# Side-chain replacements in a minibinder against tRNA pseudouridine synthase A

Our target is tRNA pseudouridine synthase A from Caulobacter vibrioides.

Target sequence: MPRYRLLVEYDGRPYAGFQAQATLPSVQGAIEAAVKAFCGQEVRIAAAGRTDTGVHATGQVVHVDLDKDWPAQTVFNALNAHLTREAVSILSAEVAEEGWHARFSANERRYLYRILNRRAPPALDKGRVWHMKKDLDHEAMHAAAQHLIGLHDFTTFRDMHCQSKSPVKTLDVARVRRVGEEIHLDFEARSFLHRQVRSMTGTLVEVGAGRWTVDDVKAALEARDRRECGPVAPADGLYLVGVGYGD

Starting minibinder sequence: MTLIEKLKEELDKIVEEYEKNGEELEDFLDALFDAFVTIVDVNPLSKEEEKELHKAFMKYVKDAEEYYENN

Computed backbone of the complex, before any changes:
């Protein structure tokens, strides 16, 4: 059964997350319905990252196993033809190498968080940025983000209802930059805890707003207590931008 | 016993625990992947050692998926 690697873009706003739910729309459900419409096959796709409600992607990777050996171009065209009413687009399709798995072969996830830092609210990017009127100190945010890099117990930054066995992760990249009227946060790791990126972002914004010092982030990390985390950043600004497979 | 052999045994124990509990396939694979990532994050592995451990992990994923298809 040939496996297809799909690069996927989506606006998260119409969806209750990536993962299929019993009653609510999901990105997974939209893609699986497009496959059924294309070839009649009922499938379960796998994704490198299962993004929360309202979280976007420009570089999600999924796989689907199809009964027939379709040309990758056919899969690409057919799925997009059946996604025209969805906020989901297939950016590329290819036949995967034997043994490759979209989630379990991935050794890196890359996130971008977008803050619109200006007084005026967004018009074109409404629902796609976190709007912050207060001028934020991005240099202090970047300095604070350096405390998060490396191997740590990230208990402080995981969702209170997170069921993961271990809060220990290695964060490879944590970077804060100003880009015009926006502040961009980049995070890269092999894997993240549930809401970890949004929790770290919300905490770094406390630094940017002057409510926390740079060293308060280190103290919060070391507390290993979810209650020491800043407010969780909204889904609006979060993008899964890429997935790495070691090549 | 090499470090990599010890770490493969840790994966084996996790598989055995979850098989006893009768978990749904997706929940089982989530737990197994979380264990694999934790092992790789906390141990100083070479690229070759990481590839070897990943291969062992993927064998469990494949065996579990095949079991699910047959039952």
């Amino acid at each position: 059964m040939p496996r297809y690697r799909l690069l996927v873009e989506y606006d998260g706003r119409p969806y209750a997350g990536f993962q299929a739910q019993a009653t609510l729309p999901s990105v997974q459900g939209a893609i699986e319905a497009a496959v059924k419409a294309f070839c009649g096959q009922e499938v379960r796709i796998a994704a490198a990252g299962r993004t929360d409600t309202g979280v976007h992607a420009t570089g999600q990777v999924v796989h689907v196993d199809l009964d027939k050996d379709w040309p990758a171009q056919t899969v690409f065209n057919a799925l997009n033809a059946h996604l025209t009413r969805e906020a989901v687009s297939i950016l590329s399709a290819e036949v995967a190498e034997e043994g490759w798995h979209a989630r379990f072969s991935a050794n890196e996830r890359r996130y971008l968080y977008r803050i619109l830092n200006r007084r005026a609210p967004p018009a074109l990017d409404k629902g796609r940025v976190w709007h912050m009127k207060k001028d934020l100190d991005h240099e202090a945010m970047h300095a604070a983000a350096q405390h998060l890099i490396g191997l740590h117990d990230f208990t402080t930054f995981r969702d209170m209802h997170c069921q993961s066995k271990s809060p220990v992760k290695t964060l490879d990249v944590a970077r804060v930059r100003r880009v015009g009227e926006e502040i961009h946060l980049d995070f890269e790791a092999r894997s993240f805890l549930h809401r970890q990126v949004r929790s770290m972002t919300g905490t770094l914004v406390e630094v940017g707003a002057g409510r926390w010092t740079v060293d308060d982030v280190k103290a919060a990390l070391e507390a290993r207590d979810r209650r020491e985390c800043g407010p969780v950043a909204p889904a609006d600004g979060l993008y899964l931008v890429g997935v790495g497979y070691g090549d | 016993m090499t470090l990599i052999e010890k770490l493969k045994e840790e994966l084996d124990k996790i598989v055995e625990e979850y098989e006893k509990n009768g978990e749904e396939l997706e929940d089982f694979l989530d737990a197994l992947f979380d264990a694999f990532v934790t092992i790789v994050d906390v141990n100083p592995l070479s690229k070759e050692e990481e590839k070897e451990l990943h291969k062992a992990f993927m064998k469990y994923v494949k065996d579990a998926e095949e079991y699910y298809e047959n039952n």

Nothing here is measured in a lab: the structures and the outcomes are all computed predictions.

## F57M

We begin in the binder's third helix, where Phe57 rests against the target's Phe104, and replace it with methionine. Note that F57M is expected to leave the complex about as strong as before.

Met57 still meets Phe104, so a flexible hydrophobic chain can apparently stand in for the ring. The starting design remains the running best.

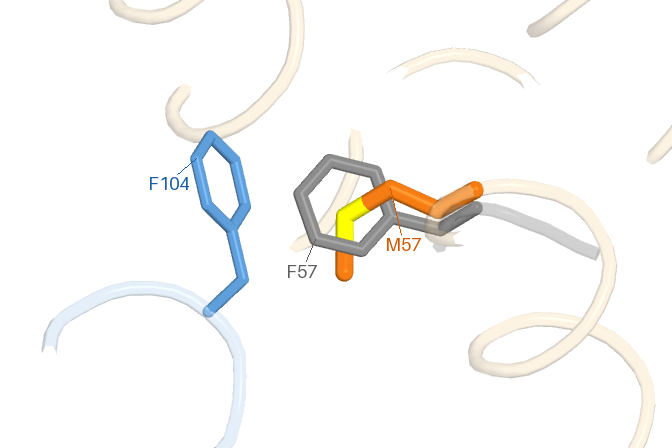
F57M is shown with the old side chain in gray, the new one in orange and the target's Phe104 in blue. Here and below, any dashes link polar atoms that lie close in one sampled model; only those that persist from model to model count as bonds in the text.

## F57I

Now the same Phe57, beside the target's Phe104, becomes isoleucine. It seems that this replacement is favorable to predicted binding, and we carry it forward.

Ile57 keeps the contact, and the binder's Leu32 now reaches Phe104 too. The binder's Glu65 gains a salt bridge to the target's Arg3, although its Asp34 and Asp41 lose theirs. Perhaps a compact, branched side chain lets the helices settle around Phe104 better than the longer phenylalanine or methionine does.

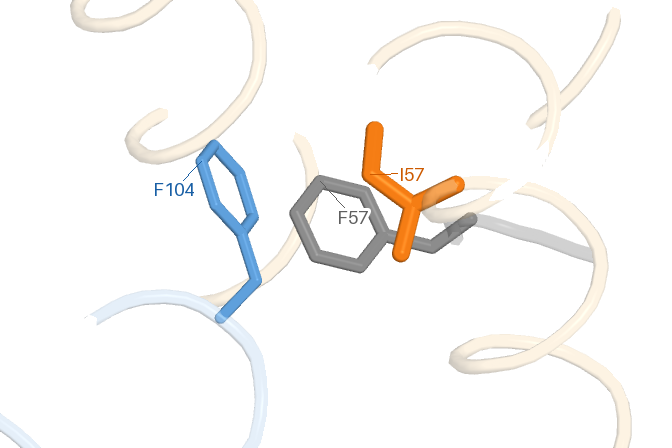
F57I is shown beside the target's Phe104.

## E65R

Further along the third helix, Glu65 forms salt bridges with the target's Arg3 and Arg44 and a hydrogen bond with its His101. Given E65R, we would expect diminished binding, so the glutamate stays.

Arg65 loses those interactions and only grazes Arg44. The likely reason is that we have put a positive charge among the target's arginines.

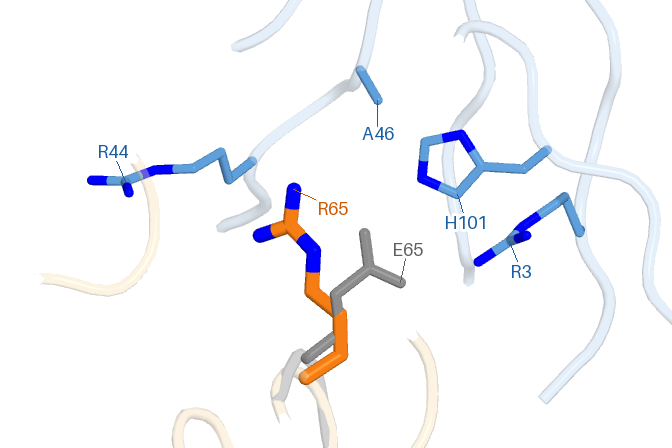
E65R is shown with the target's Arg3, Arg44 and His101.

## F33V

Let's move to the second helix, where Phe33 lies against the target's Arg103, Phe104 and Ser191. In the prediction, F33V renders the binder far less sticky toward the target, and we keep Phe33.

This variant cannot be placed reliably on the target, so we have no new contacts to read. Valine is probably too small to fill the ring's space.

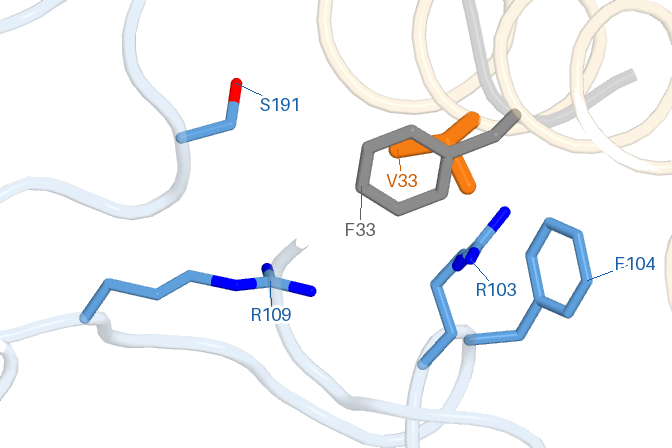
F33V is shown with the target's Arg103, Phe104, Arg109 and Ser191.

## E10K, Y60F and V61A

This variant combines E10K in the first helix with Y60F and V61A in the third. Of the old residues, only Val61 touches the target steadily, at Phe104. Set against the running best for predicted binding, the variant is at a large disadvantage, and we drop it.

Ala61 still meets Phe104, while Lys10 and Phe60 find no lasting partner. The binder's Asp34 loses its hydrogen bond to the backbone of the target's Lys165. Thinner packing at position 61 could matter, but this variant cannot separate the replacements.

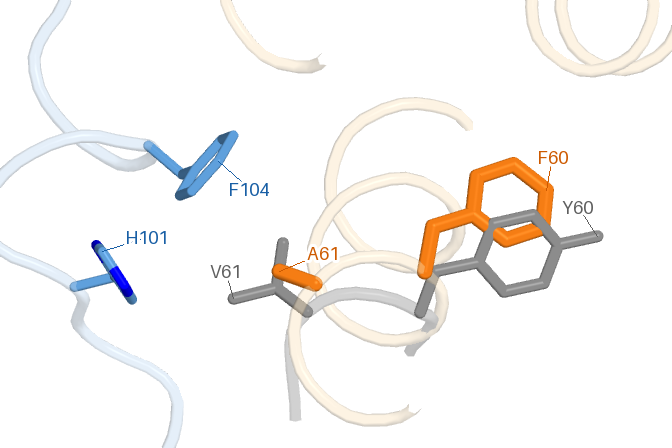
V61A and Y60F are shown with the target's His101 and Phe104.

## F33I

We return to Phe33, against the target's Arg103, Phe104 and Ser191, and try isoleucine. The predicted consequence of F33I is greatly weakened binding, so the running best stands.

Ile33 reaches only Phe104, and the binder's Glu65 loses its salt bridges. Taken with valine, this suggests that the position needs an aromatic ring's reach and flat face as well as hydrophobicity.

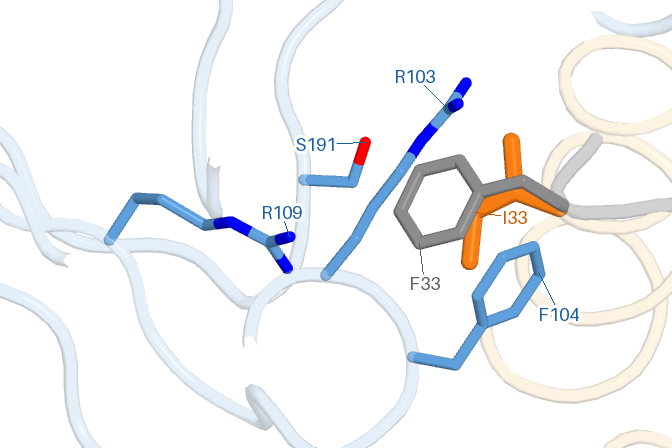
F33I is shown with the target's Arg103, Phe104, Arg109 and Ser191.

## E26F

Glu26, in the second helix, makes a salt bridge with the target's Arg44. Note that replacing it with phenylalanine is expected to weaken the complex, so we keep the acid.

Phe26 leans on the target's Gln19 and Arg44, and the binder's Glu65 also loses its bridge to Arg44. On this polar patch, packing seems a poor exchange for charge pairing.

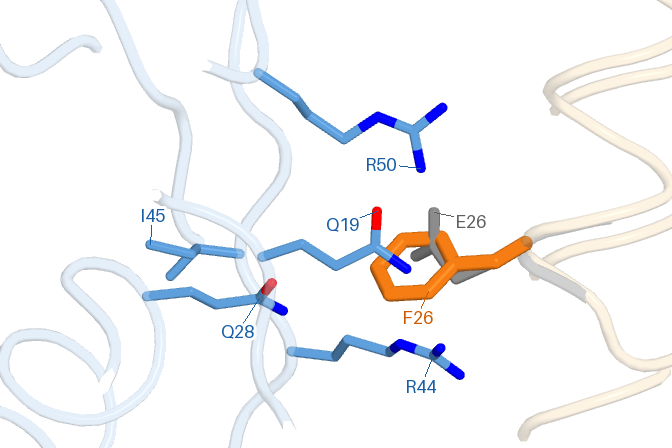
E26F is shown with target residues including Gln19, Arg44 and Arg50.

## L25F

Next door, Leu25 only brushes the target's Arg44. It seems that L25F, placed in the running best, is favorable to modelled binding, and we carry it forward.

Phe25 has just as little contact with Arg44, so the local picture doesn't explain the gain. Farther away, the binder's Asp41 picks up hydrogen bonds with the target's Thr170, which may reflect a shift in how the helix sits.

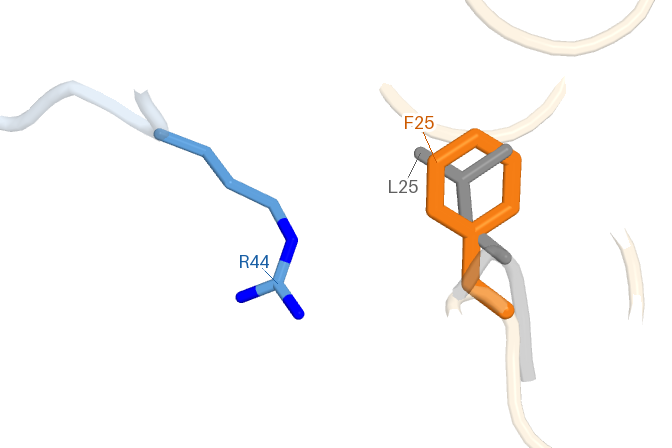
L25F is shown beside the target's Arg44.

## D41Q, V42L and H54T

In the second helix, Asp41 hydrogen-bonds to the target's Thr170 and touches its Lys169 and Arg190, while Val42 sits against the target's Leu151 and Val168. In the third, His54 hydrogen-bonds to the target's Ser105. Given D41Q, V42L and H54T together, we would expect diminished binding, and none is kept.

Gln41 retains only Lys169, Leu42 retains only Leu151, and Thr54 has no stable contact. Every position gives something up, so any of them could be responsible.

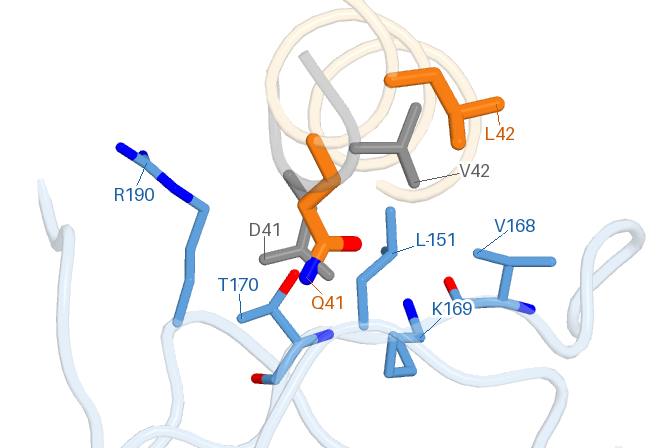
D41Q and V42L are shown with the target's Leu151, Val168, Lys169, Thr170 and Arg190.

## E10Y, L32I and V42F

The binder's Glu10 now pairs with the target's Lys165. Leu32 touches the target's Phe104, and Val42 its Leu151 and Val168. Together, E10Y, L32I and V42F are predicted to render the binder far less sticky, so we leave them behind.

Tyr10 loses the salt bridge, Ile32 stays on Phe104, and Phe42 meets only Val168. The binder's Asp41 also loses its hydrogen bonds to the target's Thr170. Lost charge or crowding at position 42 may be responsible, though neither is tested alone.

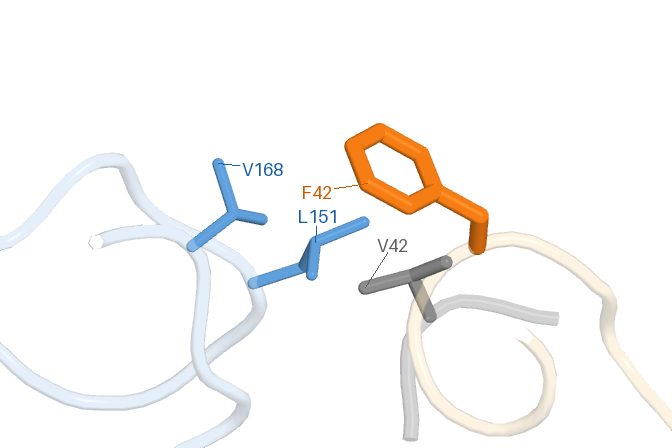
V42F is shown with the target's Leu151 and Val168.

## A31R, F33Y and E50D

Here we have A31R and F33Y in the second helix and E50D in the third. Ala31 has no regular partner, Phe33 lies against the target's Arg103, Phe104 and Ser191, and Glu50 pairs with the target's Arg190. Against the running best, the advantage in predicted binding goes to the variant, and all three replacements carry forward.

Tyr33 keeps Arg103 and Phe104 and adds a hydrogen bond to the target's Arg109, presumably through its hydroxyl. Asp50 preserves the salt bridge, and Arg31 makes no steady contact. The binder's Asp41 gains a salt bridge to the target's Lys169 and a hydrogen bond to its Ser191. Tyrosine is a tempting explanation, but the credit belongs to the set.

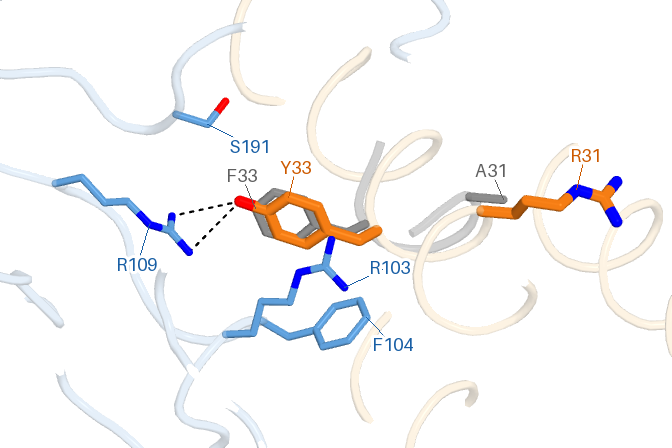
F33Y and A31R are shown with the target's Arg103, Phe104, Arg109 and Ser191.

## D41Q, Y60F and V61A

Asp41 now engages the target's Lys169, Thr170 and Ser191. The binder's Tyr60 has no consistent contact, and Val61 touches the target's Phe104. The computed consequence of D41Q, Y60F and V61A is greatly weakened binding, and the running best stands.

No trustworthy arrangement of the complex emerges, so contacts cannot tell us why. Removing a charge while trimming a hydrophobic contact plausibly loosens separate parts of the interface at once.

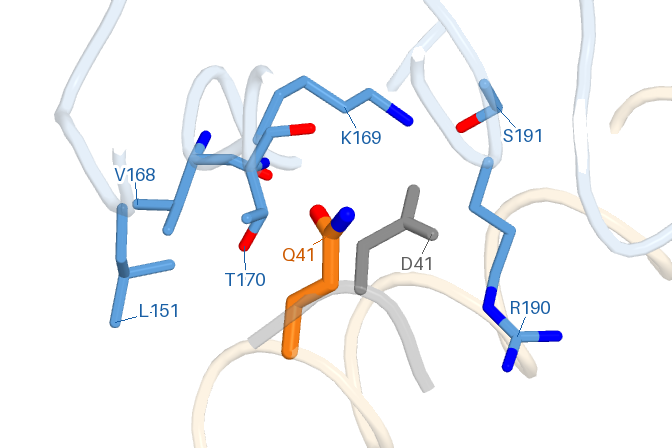
D41Q is shown with target residues including Lys169, Thr170 and Ser191.

## I57F

Now Ile57, against the target's Phe104, goes back to phenylalanine. Note that I57F is expected to weaken the complex considerably, so isoleucine stays.

Phe57 still touches Phe104, but the binder's Asp41 loses its polar links to the target's Lys169, Thr170 and Ser191. The bulkier ring may change how the whole binder sits, which fits our earlier comparison at this position.

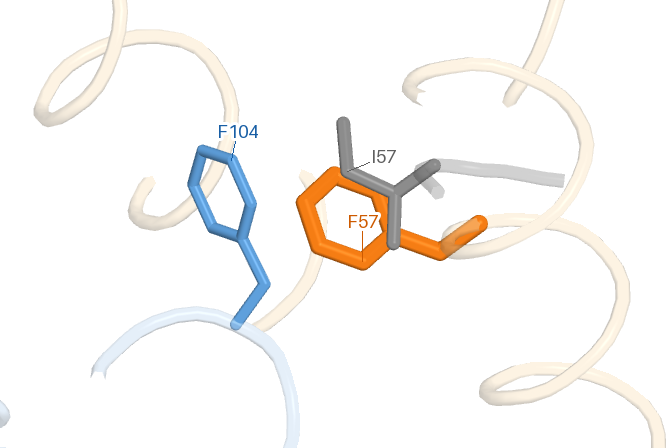
I57F is shown beside the target's Phe104.

## D41T

This variant changes only Asp41, with its salt bridge to the target's Lys169 and hydrogen bonds to the target's Thr170 and Ser191. It seems that D41T is strongly unfavorable to predicted binding, and we keep the aspartate.

Thr41 still rests against Lys169, but the polar interactions are gone. This network probably depends on a carboxylate, which neither threonine nor glutamine supplies.

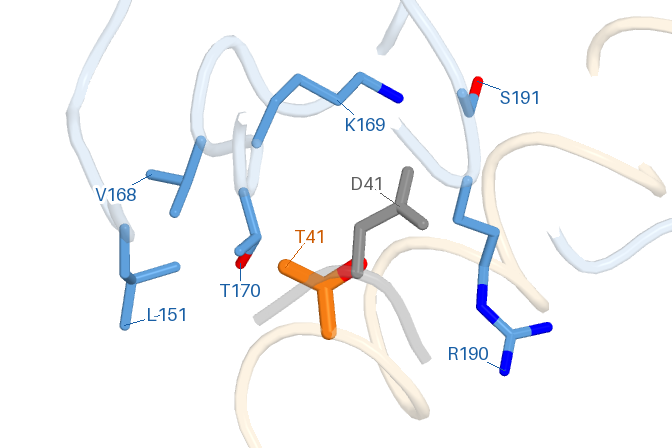
D41T is shown with target residues including Lys169, Thr170 and Ser191.

## V61A

Here Val61, in contact with the target's Phe104, becomes alanine on its own. Given V61A, we would expect sharply diminished binding, so valine stays.

Ala61 still touches Phe104, but presumably buries less of the ring, and the binder's Glu26 loses a salt bridge to the target's Arg50. This replacement could account for much of the loss in both earlier variants containing it, though that doesn't clear the other replacements.

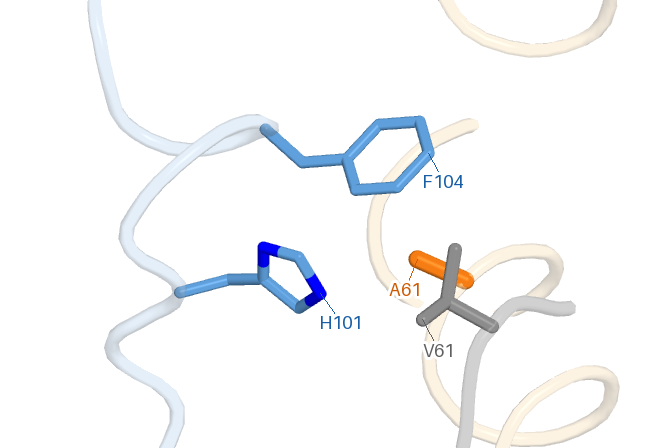
V61A is shown with the target's His101 and Phe104.

## What this target wants from a binder

The best design overall carries L25F, A31R, F33Y, E50D and F57I. It is predicted to bind far better than the start, with a confidently modelled interface.

Final sequence: MTLIEKLKEELDKIVEEYEKNGEEFEDFLDRLYDAFVTIVDVNPLSKEEDKELHKAIMKYVKDAEEYYENN

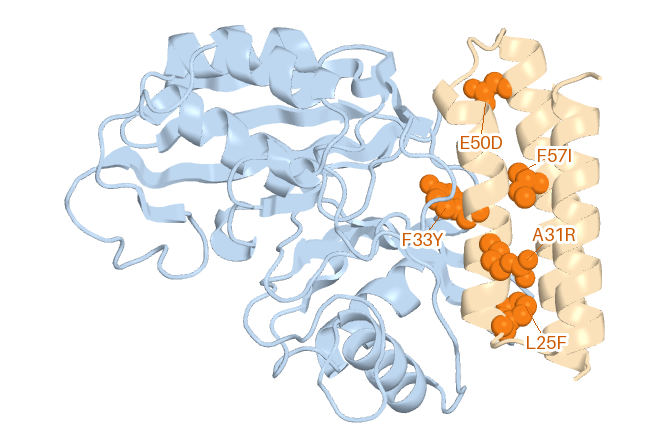
The final complex is shown with the target in pale blue, the binder in pale orange and the side chains that differ from the start as orange spheres.

So, the predictions favor a closely fitted hydrophobic cluster around the target's Phe104, built from binder positions 32, 33, 57 and 61. They prefer an aromatic ring at 33, isoleucine over phenylalanine or methionine at 57, and valine over alanine at 61. Phenylalanine at 25 also helps, for unclear reasons.

Around that cluster, they favor acids facing the target's basic residues. Asp41, paired with the target's Lys169, has support from a single replacement, as do Glu26 and Glu65, which face its Arg50 and Arg3. The binder's Glu10, Asp30 and Asp50 add salt bridges, and Val42 covers the target's Leu151 and Val168, though none of these is tested alone.

The predictions advise against neutralizing or reversing those acids, shrinking position 33 or 61, or putting phenylalanine back at 57.